Q: The target is translation initiation factor 6 from Nitrososphaerota.

Target sequence: MDIIRLNVYRNPNIGIFLRSNDSHVLIPQGLSKNKVNIIKKYLDVSSLTISIGGSHLIGALTVMNNNAIMVSKLAEGYEIKKIEKQTGLNVVKLESKFTAIGNLIAVNDKGAIVSTLLTEKNVKQISESLQVTVKKMNISSINLAGALINATNKGAIVHPGITKKEIEIVSEVLKVNVEPATVNSGTPYVSSGITANSKNILVGNQTSGPELHILSKAFGI

Starting minibinder: FSPEQLNIVLSLGAPLPYSELLKLFKKNPDFDGFAKDIIDYLEKNGEPSAAPLFKYYHKSGVDFLDDLDDDDDDDDDDDYEVIDKNGRRRRRRR

Computed backbone of the complex, before any changes:
């Protein structure tokens, strides 16, 4: 497993632009062919160039695992149809009053940690669509579970303010080891700077050597 | 401000409800006023923990991605850098 440092749109917050599982990566428009080829090569996936509600911030507006894809209420019908056709996965619009659902939900194939901002109806929709056990909780009293946790089926990283008790809960739900970390030279919103799957890790180019070491430890490299 | 700027702010506006984003958009014709009102809304309505993430994205320039159609992706010195499992760096040169 390799860790690749790169930017998207000259910005190290790559996690808000990209979303991946173990078969596909969703990529916004405007990236060069070379950039797209690097991303899909190192994630070892097929790529799909798409928008969500016309937005380039795919990572902020989607969540996905290997079972399904959930998209923001901003998503348009033609976007949903294209994603379903190209991925073969069910695509479900989360019926939430919030747009940036990628900030609210952290998921792998085993479980999800979701913000306390979400309704019980949202929790049920997430559990059924992504086929996971859902835990509604905040991390260090911050209601942005998706921005604070980045998980694969191999491991997870989390905001460094996480408590020992919260680590135990998150680890039990996601069925992976959980490591406190930062990305991009001290950013505690770990999902902002990373796109990972069970195979490889892409991270923003400002990520330091010590941060790379923690990522390697968390994801089993 | 542009439709792209609005779209970016709407994408970063969690946990702000969409209906409140639309109200703040109509109230503020310029982006700095809109961003300030988003922060104030989050802090006033019991969601102060979300304001630091929005401030981080605003500070990092995510909201001003005007050249999104530009294929010329510049990075520091290389297009990308591969770090192997032992932490060794492999350079990519063209």
């Amino acid at each position: 497993m390799d860790i690749i440092r790169l930017n998207v749109y000259r910005n190290p917050n790559i996690g808000i632009f990209l979303r991946s599982n173990d078969s596909h990566v969703l990529i916004p428009q405007g990236l060069s062919k070379n950039k797209v080829n690097i991303i899909k090569k190192y994630l070892d996936v097929s790529s799909l160039t798409i928008s969500i509600g016309g937005s380039h911030l795919i990572g902020a507006l989607t969540v996905m695992n290997n079972n399904a894809i959930m998209v923001s209420k901003l998503a348009e019908g033609y976007e949903i149809k294209k994603i379903e056709k190209q991925t073969g996965l069910n695509v479900v619009k989360l019926e939430s009053k919030f747009t940036a659902i990628g900030n609210l939900i952290a998921v792998n194939d085993k479980g999800a940690i979701v913000s306390t901002l979400l309704t019980e109806k949202n929790v049920k929709q997430i559990s059924e669509s992504l086929q996971v056990t859902v835990k509604k909780m905040n991390i260090s009293s911050i209601n942005l579970a998706g921005a604070l946790i980045n998980a694969t089926n191999k491991g997870a990283i989390v905001h460094p303010g996480i408590t020992k008790k919260e680590i135990e809960i998150v680890s039990e739900v996601l069925k992976v080891n959980v490591e406190p970390a930062t990305v991009n030279s001290g950013t505690p919103y770990v999902s902002s700077g990373i796109t990972a799957n069970s195979k490889n890790i892409l991270v923003g180019n400002q990520t330091s050597g010590p941060e790379l070491h923690i990522l390697s430890k968390a994801f089993g490299i | 401000f542009s439709p792209e700027q609005l779209n970016i702010v709407l994408s970063l506006g969690a946990p702000l409800p969409y209906s409140e984003l639309l109200k703040l958009f109509k109230k503020n014709p310029d982006f700095d006023g809109f961003a300030k009102d988003i922060i104030d809304y989050l802090e006033k309505n019991g969601e102060p923990s979300a304001a630091p993430l929005f401030k981080y994205y605003h500070k990092s320039g995510v909201d001003f991605l005007d050249d999104l159609d530009d294929d010329d992706d510049d990075d520091d010195d290389d297009d990308y850098e591969v770090i192997d499992k032992n932490g060794r760096r492999r350079r990519r040169r063209r």

A: All structures and binding effects discussed here are computed predictions, not measurements.

Q: If we make A14→V and S49→M in the binder, do we lose affinity?

A: Yes, predicted affinity falls. Binder A14 rests against target A100, and S49 against target I142. Larger side chains may crowd these spots, but the variant cannot be placed reliably.

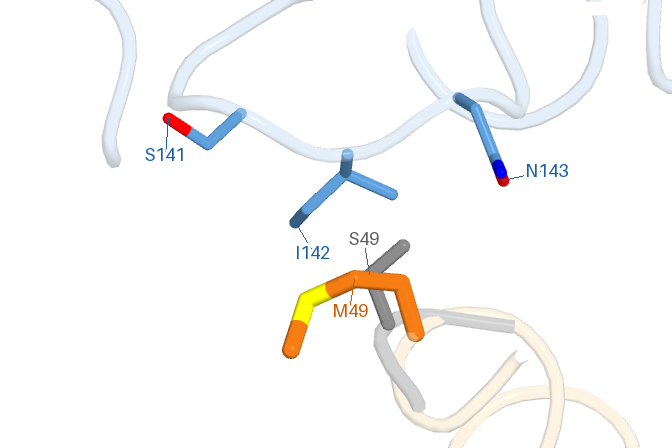
S49→M, with the old side chain gray, the new one orange, and target S141, I142 and N143 blue. Only one of the repeated predictions is pictured each time, with dashes for its possible hydrogen bonds; the discussion ignores those that don't recur across predictions.

Q: Do S11→E, D73→I, D76→N and D84→V render the binder less effective?

A: Yes, it is predicted to be less effective. The aspartates make little contact, whereas S11 hydrogen-bonds to target S55 and touches L57 and L61. A charge may suit those leucines poorly, though the new arrangement is uncertain.

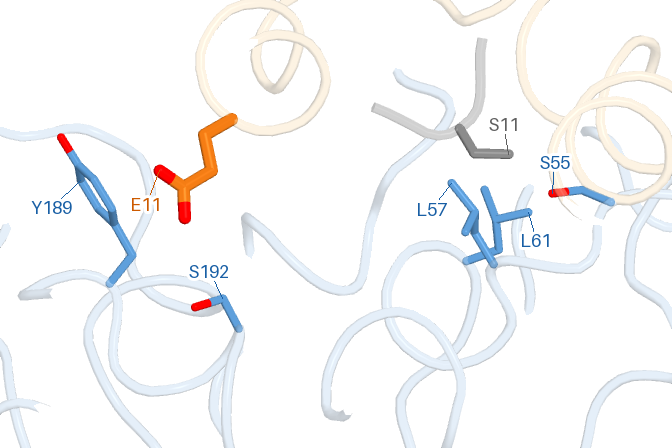
S11→E overlaid on the baseline pose, with target S55, L57 and L61.

Q: Do Y18→R, V62→E, D71→V and R90→T give better affinity than the baseline has?

A: No, poorer predicted affinity, with no dependable pose. Y18 lies against target L74 and T99, V62 against I16 and D71 against S32, while R90 pairs with target D2. Putting charges at hydrophobic contacts is one possible cause.

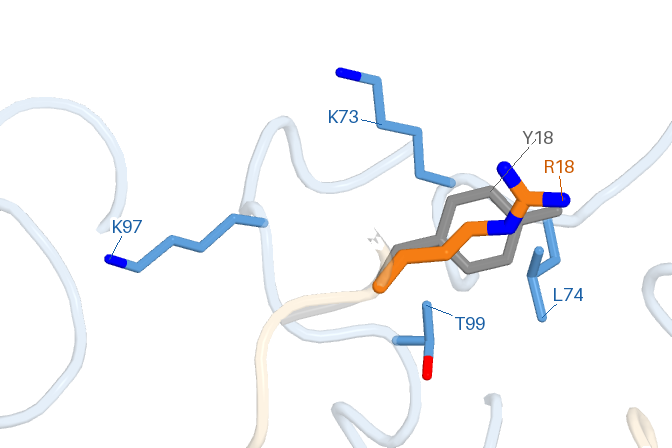
Y18→R with target K73, L74, K97 and T99.

Q: What is your best estimate for P15→A, L53→M, S60→A and R94→N: is binding strengthened, weakened or preserved?

A: Greatly strengthened, by this prediction, so this becomes the baseline. In helix 4, flexible M53 keeps leucine's contacts with target L144 and Y189 and adds N103 and A147, perhaps fitting more snugly. A60 keeps its backbone bond to target N11 and trades a hydrogen bond with N13 for packing. A15 largely withdraws from target F98, L117 and L144, and position 94 has no stable contact either way. No single mutation can take the credit.

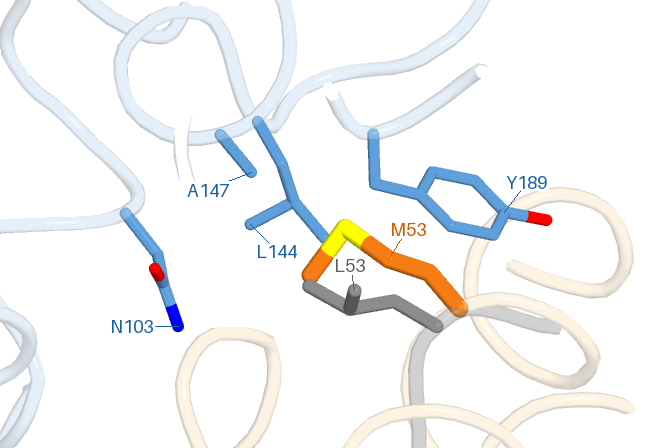
L53→M with target N103, L144, A147 and Y189.

Q: If we make L16→Y, D63→E, F64→W and D84→S, do we lose affinity?

A: Yes, predicted affinity falls sharply. Only F64 has substantial contacts beforehand, nestling among target Y9, F17 and H56. Tryptophan may be too bulky there, but no reliable structure confirms it.

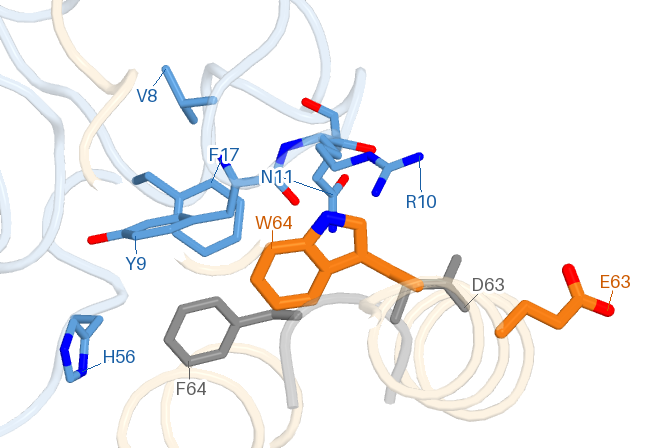
F64→W and D63→E overlaid on the baseline pose, with target Y9, N11, F17 and H56.

Q: Do E47→R, Y56→L, D76→V and K85→A make the binder less effective?

A: Yes, far less effective in the prediction, and its placement is unclear. E47 hydrogen-bonds to target N143. Y56 bonds to target N13 and T187 and leans on Y189. Leucine cannot make those bonds, which may contribute.

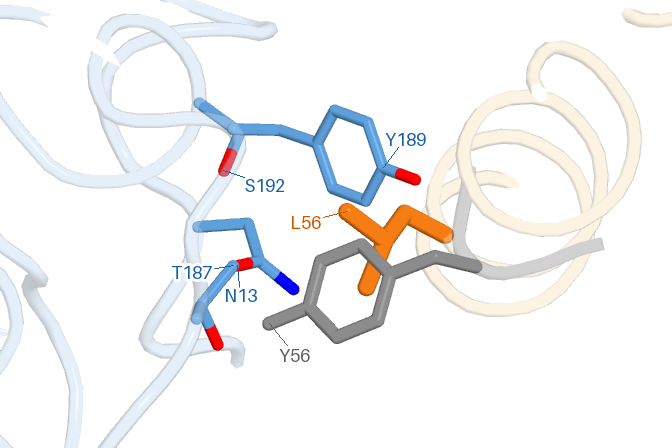
Y56→L with target N13, T187 and Y189.

Q: Do L16→V and D72→A give better affinity than the baseline has?

A: Yes, better predicted affinity, and both carry forward. Loop position 16 only grazes target F98 before and after, and position 72 has no lasting contact, so the contacts leave this gain unexplained.

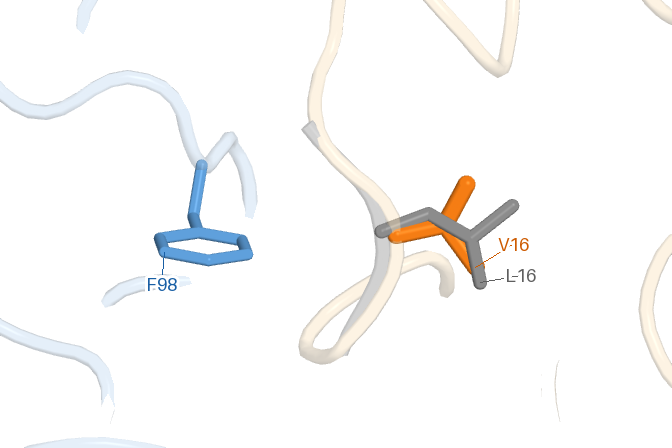
L16→V with target F98.

Q: Would you expect L10→K and Y18→Q to strengthen, weaken or preserve binding?

A: Strengthen it, by this prediction, and both join the baseline. K10, in helix 1, retains the backbone bond to target T99 and now touches L74, plausibly through its long hydrocarbon stem. Q18, in helix 2, gives up target L74 but gains a hydrogen bond to K73 and keeps its backbone bond to K97. Binder G13 also gains backbone bonds to target T99 and A100, suggesting a better seated loop.

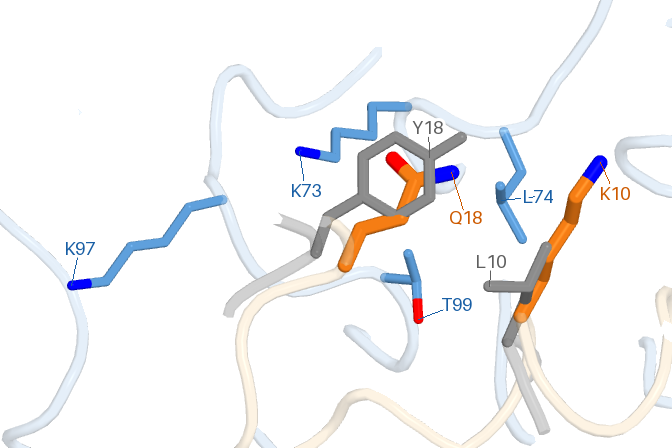
Y18→Q and L10→K with target K73, L74, K97 and T99.

Q: If we make N7→F, A14→E, D79→N and E81→G, do we lose affinity?

A: Yes, modelled affinity drops steeply, leaving no trustworthy pose. The step removes the side chains behind N7's hydrogen bond to the target G54 backbone and E81's salt bridge to target R5. It also puts a charge where A14 meets target N103. Any of these could matter.

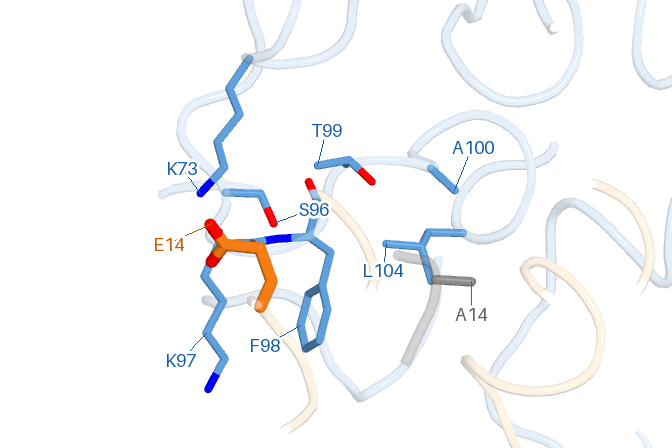
A14→E overlaid on the baseline pose, with target F98, T99, A100 and L104.

Q: Do Y56→W, F64→S, D75→S and R89→A render the binder less effective?

A: Yes, it is predicted to be far less effective. The new contacts are uncertain, but position 56 loses its hydroxyl and position 64 its ring. That may outweigh any relief of repulsion between binder R89 and target R5.

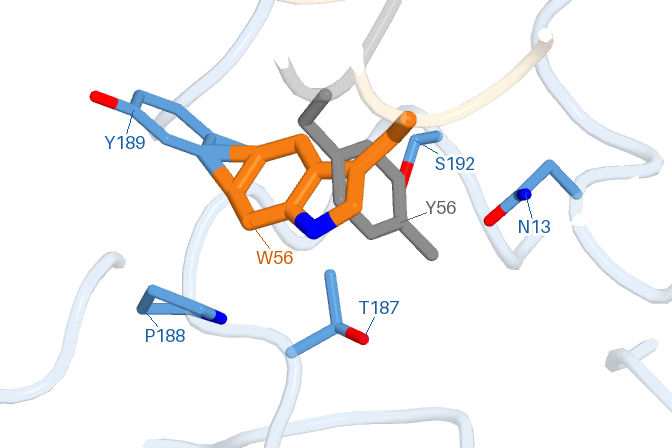
Y56→W with target N13, T187 and Y189.

Q: Do I8→V and F64→W improve on the baseline's affinity?

A: No, predicted affinity is much poorer, with no settled binding mode. Valine shortens the side chain touching target L57, and tryptophan again enlarges the ring facing target Y9, F17 and H56. Either could spoil the fit.

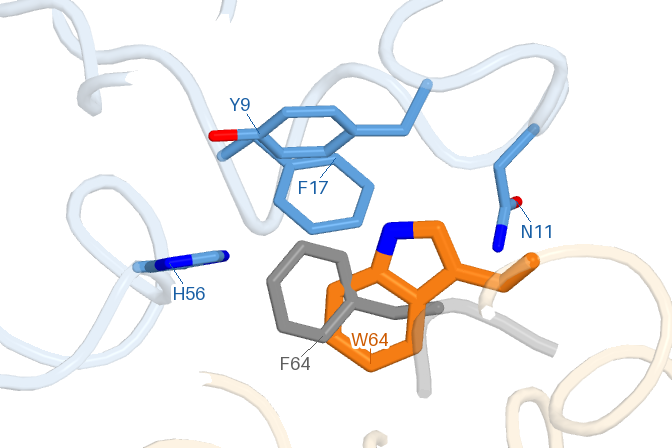
F64→W with target Y9, F17 and H56.

Q: What is your estimate for L12→W, S49→D, Y57→L and D79→Q: stronger, weaker or unchanged binding?

A: Much weaker, as modelled. L57 of the binder loses tyrosine's hydrogen bond to target N103 and scarcely reaches I16 or S192. D49 still touches target I142 but loses the bond to the S141 backbone. W12 gains contact with target L57, apparently too little to compensate.

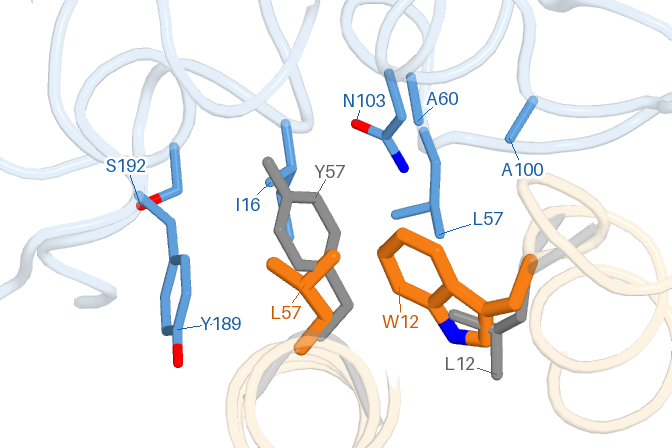
Y57→L and L12→W with target I16, L57, N103 and S192.

Q: If we make A60→V and K85→A, do we lose affinity?

A: No, predicted affinity is about the same, and the baseline stays. V60 loses the backbone bond to target N11 but adds packing against I16 and F17, possibly an even trade. Position 85 remains peripheral.

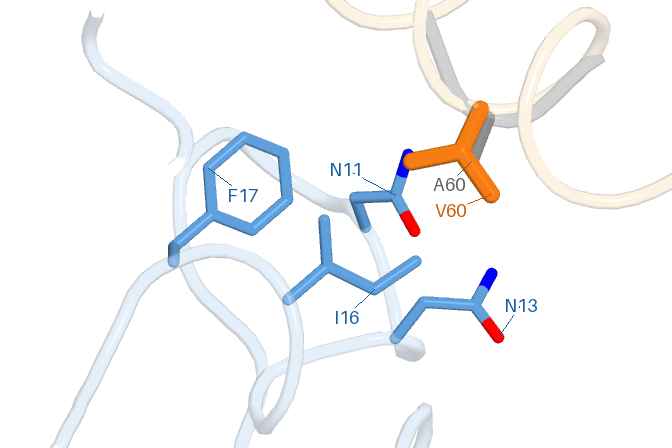
A60→V with target N11, N13, I16 and F17.

Q: Do M53→H, Y56→E, E81→T and K85→R make the binder less effective?

A: Yes, far less effective, by prediction. E56 bonds to target S192 instead of N13 and T187. T81 keeps its backbone bond to target R5 but loses the salt bridge, while R85 reaches target M1. H53 retains methionine's neighbours, though its polar ring may suit them less.

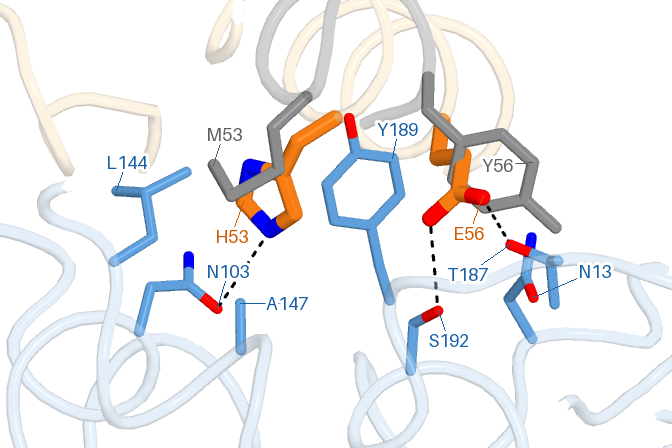
Y56→E and M53→H with target N13, L144, T187, Y189 and S192.

Q: Do S11→L, P52→F, M53→Y and F64→M give better affinity than the baseline has?

A: No, far poorer computed affinity. The binder shifts: L11 leaves target S55 for L74, F52 takes over M53's patch, and Y53 moves to target L57. M64 keeps its neighbours, but backbone bonds to target T99 are lost. The added bulk may force this rearrangement.

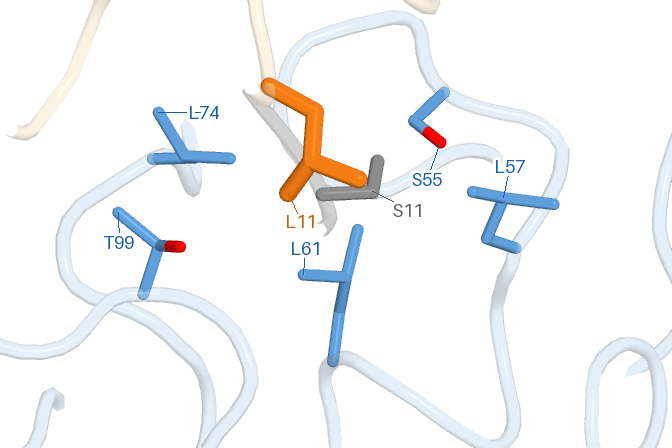
S11→L with target S55, L57, L61 and L74.

Q: Would you expect F64→W and D78→E to strengthen, weaken or preserve binding?

A: Weaken it greatly, by this prediction, with no credible pose. D78 merely brushes target K35. All three steps containing W64 fare badly, suggesting limited room beside target Y9, F17 and H56, although that mutation never appears alone.

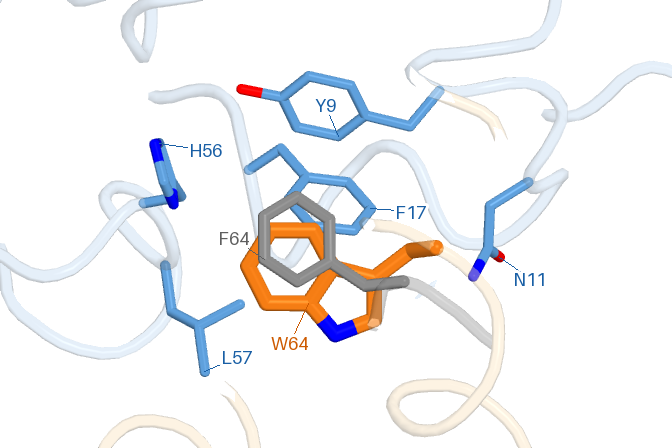
F64→W with target Y9, F17, H56 and L57.

Q: If we make K10→E and E47→D, do we lose affinity?

A: Yes, expected affinity falls. E10 still contacts target L74 and T99, and D47 still bonds to target N143. However, binder G13 loses its bonds to target T99 and A100, so the cost may be indirect.

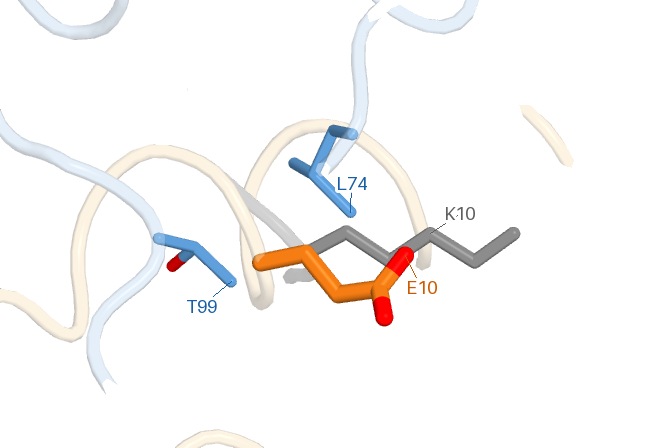
K10→E with target L74 and T99.

Q: Do V16→E and A60→R render the binder less effective?

A: Yes, it is predicted to be far less effective, and cannot be positioned with confidence. Arginine may not fit where A60 meets target N11 and N13, and E16 may bring a charge near target F98.

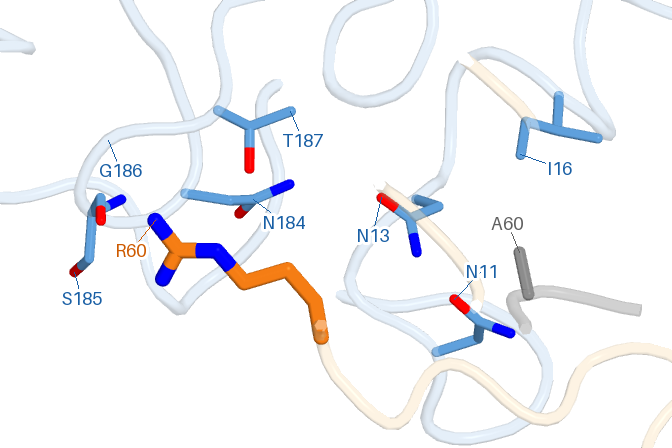
A60→R overlaid on the baseline pose, with target N11, N13 and I16.

Q: Which design is best overall?

A: The one carrying L10→K, P15→A, L16→V, Y18→Q, L53→M, S60→A, D72→A and R94→N, which is predicted to bind far better than the start.

Final sequence: FSPEQLNIVKSLGAAVPQSELLKLFKKNPDFDGFAKDIIDYLEKNGEPSAAPMFKYYHKAGVDFLDDLDDDADDDDDDDYEVIDKNGRRRRRRN

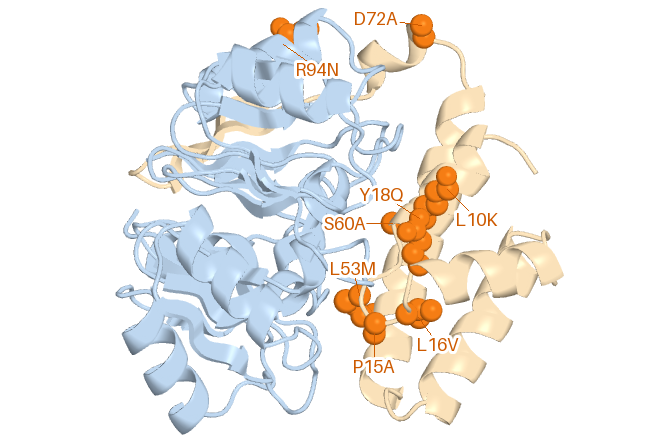
The final complex, with the target pale blue, the binder pale orange and side chains changed from the start as orange spheres.

Q: What does this target want from a binder?

A: Mutations come in groups here, so individual preferences are inferred. In binder helix 4, the predictions favor flexible, hydrophobic M53, tyrosines at 56 and 57 that both pack and hydrogen-bond, a small residue at 60, and phenylalanine at 64.

Nearer the binder's N terminus, they favor small S11 and A14, with K10 and Q18 accompanying backbone bonds to the target's K97–A100 loop. The best design also keeps binder Y80–I83 paired with the target's N-terminal strand, including E81's salt bridge to target R5.

The predictions argue against tryptophan at 64, replacing either helix 4 tyrosine at 56 or 57, and bulky or charged side chains at 11, 14 and 60.